Editing a nanobody against a transposase helix-turn-helix protein

The target is a putative transposase helix-turn-helix domain-containing protein from Cyanophyceae, possibly just one domain of it.

Target sequence: MLHKAVQVRLYPSQQQILLAQTFGRARWWWNYALNKSIGTYKQTGKRLGQLALNALLPKLKKAEDTCWLANCYSQVLQATTLNLTTAYKNFFDKRAGFPKFKSK

Starting nanobody, numbered sequentially along its chain: QVQLQESGGGLVQPGGSLRLSCAASGSTFSDYYMGWYRQPPGKQREWVATITDIGLPFYADSVKGRFAISRDNAKNTVYLQMNDLKPEDTAVYYCNANSYYDDSWGQGTQVTVSS

Every structure and every verdict on binding here comes from prediction, and none from measurement.

We begin with L56K in the binder's CDR2, where leucine rests against target Y41 and K42. By the score, this is far inferior to the starting design, our reference. No reliable binding pose emerges, perhaps because the edit puts a positive charge beside target K42.

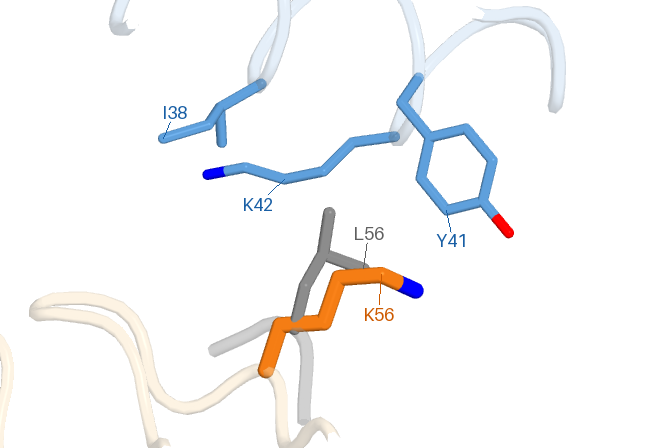
L56K near target I38, Y41 and K42, with the old side chain gray, the new one orange and target residues blue. Each close-up shows one of several predicted models, with close polar atoms joined by dashes; the text follows the consensus of the predictions, so the two can differ.

The next trial pairs Y33N in CDR1 with Y101Q in CDR3. Binder Y33 lies against target I38, F98 and F101, while binder Y101 only grazes target S103. The pair is superior by the score and becomes the reference. N33 keeps only the contact with target F101, Q101 still grazes target S103, and binder Y100 loses a hydrogen bond to the backbone of target N31. These losses do not explain the gain, and neither edit can be credited alone.

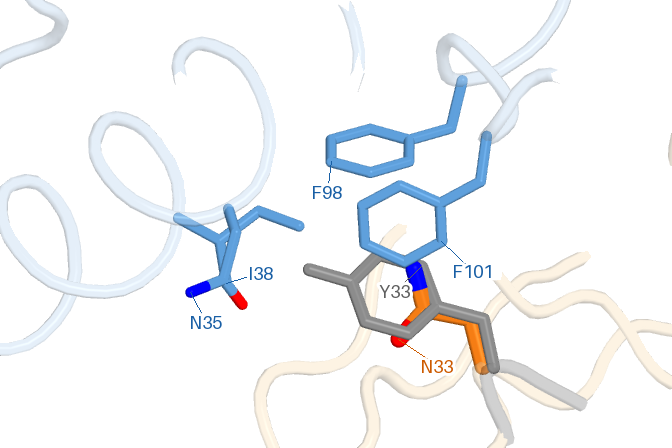
Y33N beside target N35, I38, F98 and F101.

Now come L56I and Q101T. In this reference, binder L56 touches target K42, and binder Q101 brushes target S103. The variant is inferior by the score. I56 reaches target Y41 as well as K42, and T101 remains marginal, so the contacts leave the decline unexplained.

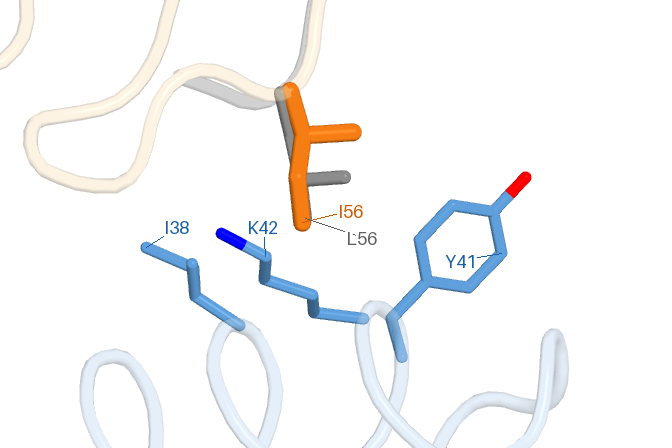
L56I beside target I38, Y41 and K42.

Y100L replaces a CDR3 tyrosine that leans on target N31 and F101. The result is far inferior, with no dependable pose. Leucine is hydrophobic, but probably too short and branched to cover the surface that a flat ring covers.

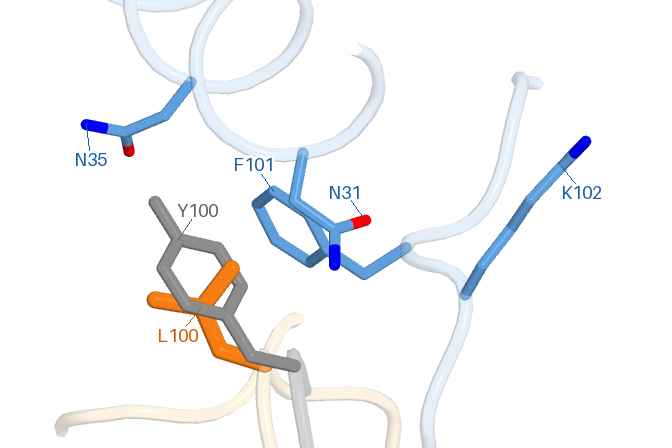
Y100L among target N31, N35, F101 and K102.

Also in CDR3, D103R changes an aspartate that forms a salt bridge with target K100. The score puts it far below the reference, and the binder cannot be placed with confidence. Reversing the charge presumably turns an attraction into a repulsion.

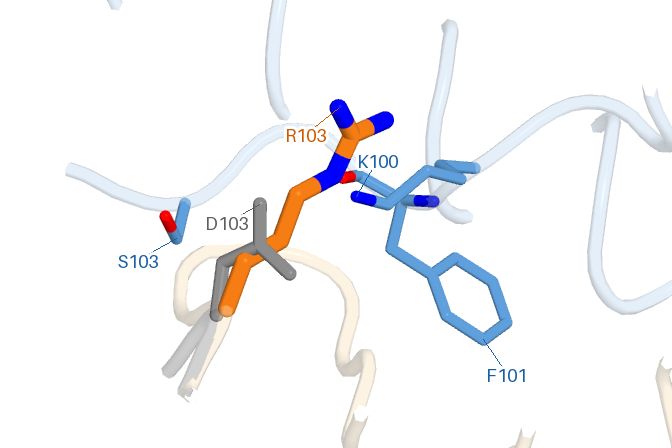
D103R laid onto the reference pose, near target K100, F101 and S103.

Back in CDR2, we try I54R with F58A. Binder I54 contacts target I38 and K42, with a backbone hydrogen bond to the latter, and binder F58 nestles against target Y41, F91 and F98. This combination is far inferior and yields no trustworthy pose. Arginine may repel target K42, while alanine gives up a ring among aromatic neighbours; either could be responsible.

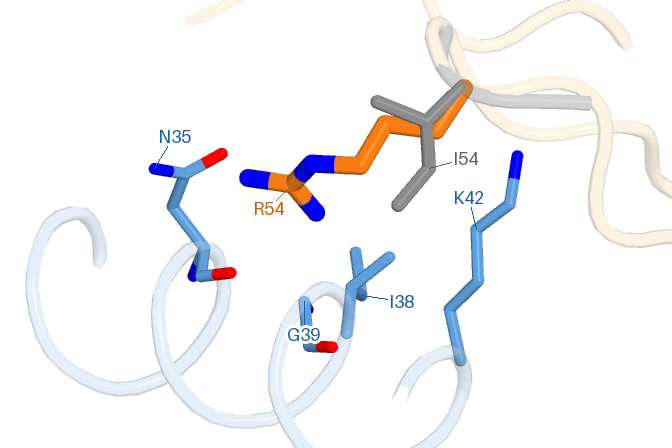
I54R laid onto the reference pose, near target N35, I38, G39 and K42.

S99A removes the hydroxyl from a CDR3 serine that only skims target F101 and S103. By the score, it is far inferior, and no convincing pose remains. Such faint contacts cannot account for that, though the serine might help shape the loop.

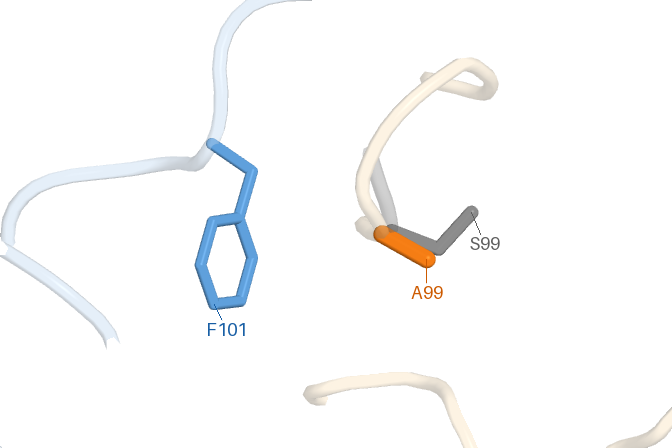
S99A beside target F101.

Y100H and D103Y together alter the binder's ring against target N31 and F101 and its salt bridge to target K100. We get a far inferior design without a reliable pose. Histidine is a smaller, more polar ring, and tyrosine lacks aspartate's charge, but their effects cannot be separated here.

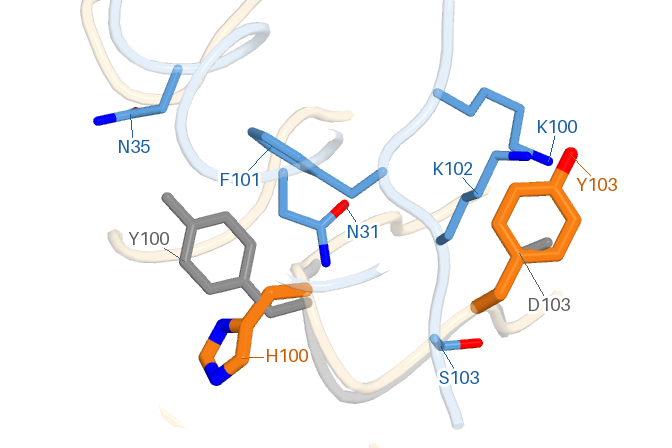
Y100H and D103Y laid onto the reference pose, near target N31, K100 and F101.

Consider T50F with F58K, both in CDR2. Binder T50 touches target F98, and binder F58 meets that same ring along with target Y41 and F91. The score marks the pair as far inferior, and the pose is uncertain. Phenylalanine could crowd position 50, and lysine could be a poor match for the target's aromatic patch.

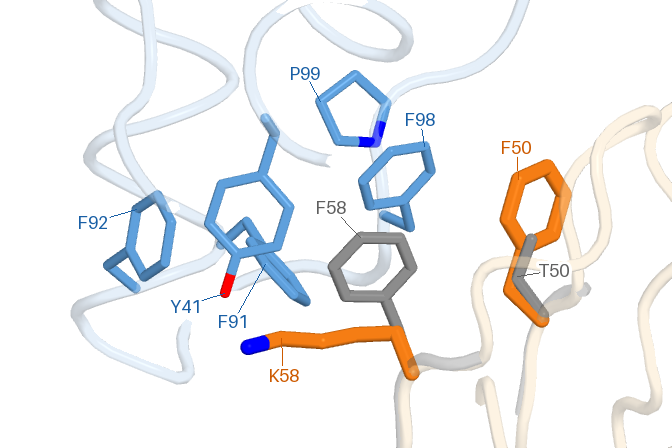
F58K and T50F laid onto the reference pose, near target Y41, F91 and F98.

The following trial combines L56E and D103Q, at the binder leucine against target K42 and the aspartate paired with target K100. It proves far inferior, with no credible pose. Glutamate might in principle pair with target K42, but any benefit is hidden, possibly by the loss of leucine's packing or of the charge at binder position 103.

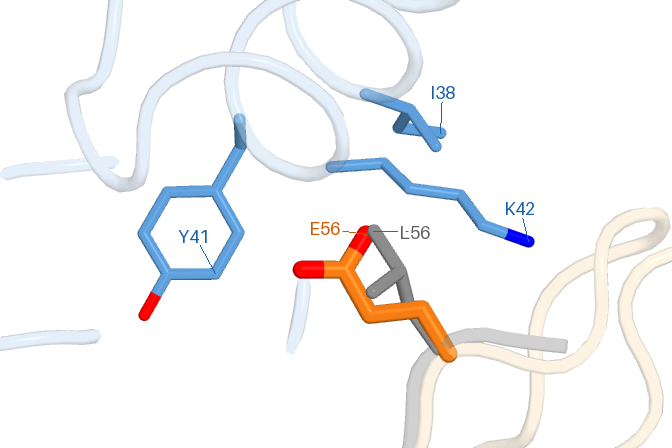
L56E laid onto the reference pose, near target I38, Y41 and K42.

D53T and S99D concern the edge of the interface: binder D53, in CDR2, hardly reaches target N35, and binder S99 skims target F101 and S103. The design is far inferior by the score and has no settled pose. The contacts offer little explanation, although both substitutions for S99 now accompany large declines.

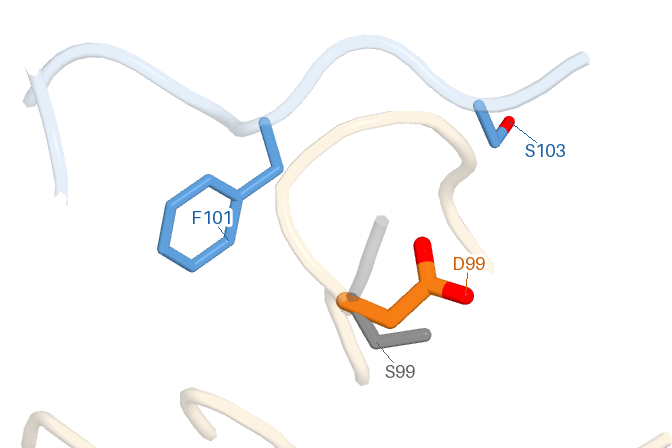
S99D laid onto the reference pose, near target F101 and S103.

D103A trims the binder's partner for target K100 to a methyl group. This too ranks as far inferior, with no dependable pose. Since alanine adds neither bulk nor positive charge, losing the acidic group appears to be enough, which fits the arginine, tyrosine and glutamine variants as well.

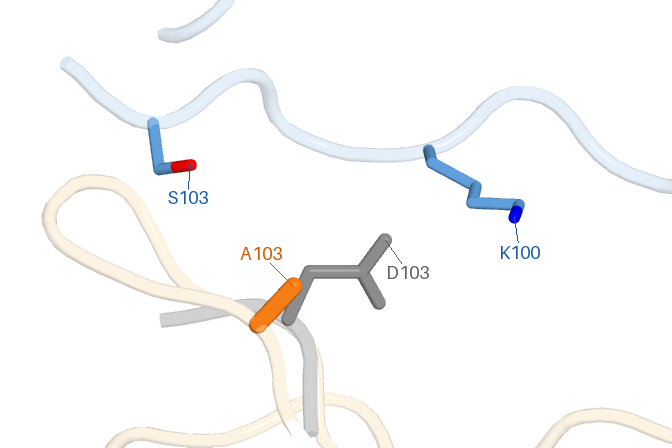
D103A near target K100 and S103.

With Y100W we return to the binder tyrosine against target N31 and F101. By the score, the edit is superior, and it joins Y33N and Y101Q in the reference. Tryptophan keeps both contacts and adds target W28 and Y32. Its broad double ring probably covers more of this helix, reaching aromatic neighbours that tyrosine misses.

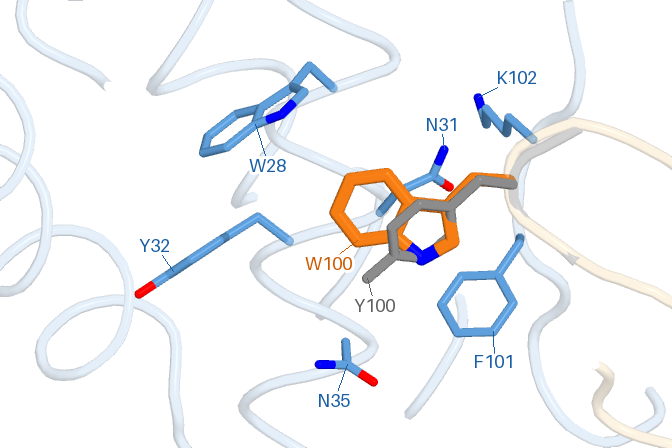
Y100W among target W28, N31, Y32, N35, F101 and K102.

T50I makes the binder threonine against target F98 larger and more hydrophobic. The variant comes out far inferior to the new reference. Isoleucine still touches target F98, so the contacts do not explain the drop. Space may be tight or the hydroxyl may matter, and either would fit the T50F variant too.

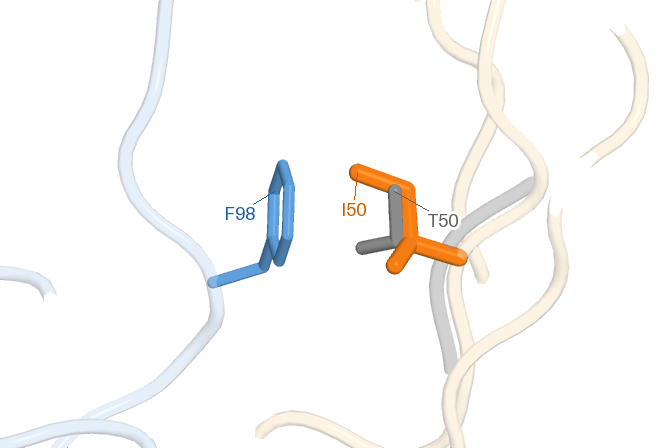
T50I beside target F98.

F58D puts an acid in place of the binder ring that meets target Y41, F91 and F98. The score finds it far inferior, and no reliable pose is predicted. Together with the alanine and lysine variants, this suggests that the patch needs a large nonpolar partner.

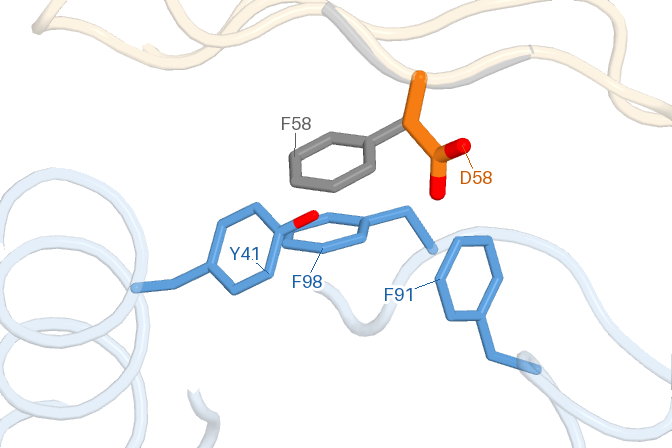
F58D laid onto the reference pose, near target Y41, F91 and F98.

W100M offers a flexible chain where the binder's tryptophan spans target W28, N31, Y32 and F101. It is inferior by the score. Methionine keeps target N31 and F101 and picks up N35, but loses W28 and Y32, while binder N33 parts from target F101. Its reach may let it preserve a pose where leucine does not, without matching the coverage of a ring.

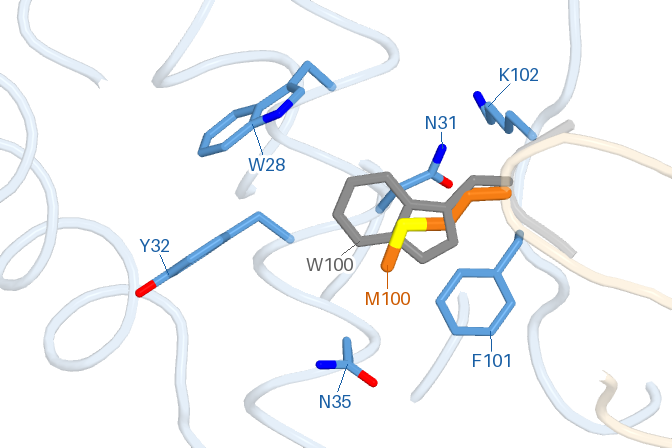
W100M among target W28, N31, Y32, N35, F101 and K102.

N98I changes a CDR3 asparagine that sits against target K100 and F101 and hydrogen-bonds to the backbone of F101. The outcome is far inferior, with no convincing pose. Isoleucine's side chain cannot form hydrogen bonds, so a polar anchor is probably lost.

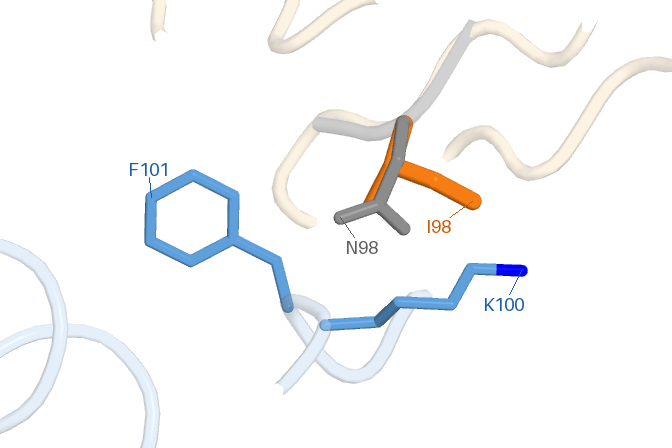
N98I laid onto the reference pose, near target K100 and F101.

I54Q comes with W100L, altering the binder isoleucine against target I38 and K42 and the tryptophan against target W28, N31, Y32 and F101. By the score, the pair is far inferior, and it lacks a trustworthy pose. Leucine at position 100 has already fared badly alone, so we learn little about glutamine at 54.

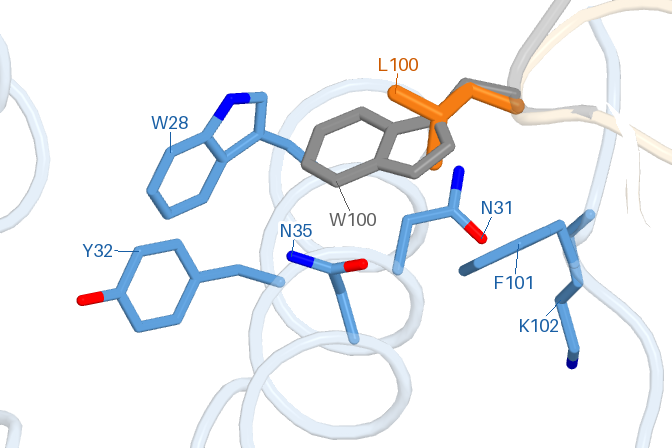
W100L laid onto the reference pose, near target W28, N31, Y32 and F101.

The best design overall carries Y33N, Y101Q and Y100W. It is far superior to the start by the score, and its predicted interface is moderately confident.

Final sequence: QVQLQESGGGLVQPGGSLRLSCAASGSTFSDYNMGWYRQPPGKQREWVATITDIGLPFYADSVKGRFAISRDNAKNTVYLQMNDLKPEDTAVYYCNANSWQDDSWGQGTQVTVSS

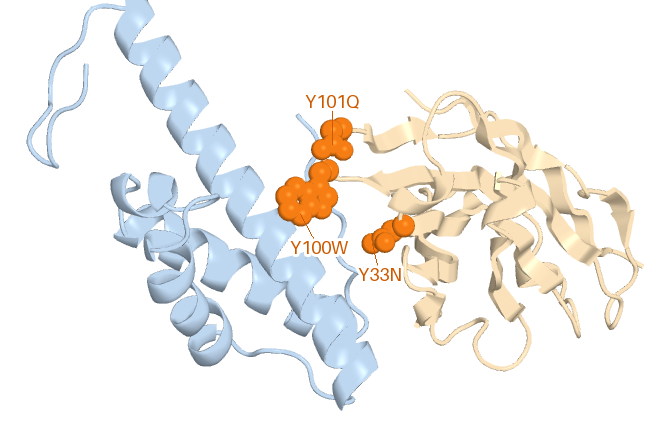
The whole final complex, with the target pale blue, the binder pale orange and the side chains that differ from the start as orange spheres.

So what does this target want? The predictions favor large aromatic side chains at two binder sites: tryptophan at 100, against target W28, N31, Y32 and F101, and phenylalanine at 58, against target Y41, F91 and F98. They also favor two polar anchors in CDR3, binder D103 for the salt bridge to target K100 and binder N98 for the hydrogen bond to the backbone of target F101.

Near target I38 and K42, the predictions favor keeping the binder's hydrophobic I54 and L56, though I54 is only ever changed in pairs. Binder N33 and Q101 are supported only together. In the framework, W47 lies against target F91, G97 and F98, and D61 forms a salt bridge with target K94, but no trial tests either.

For predicted binding, avoid positive charges facing target K42 or K100, small or charged side chains at binder position 58, aliphatic ones at 100, and hydrophobic bulk at 50. The predictions also favor leaving binder S99 in place, however little of the target it touches.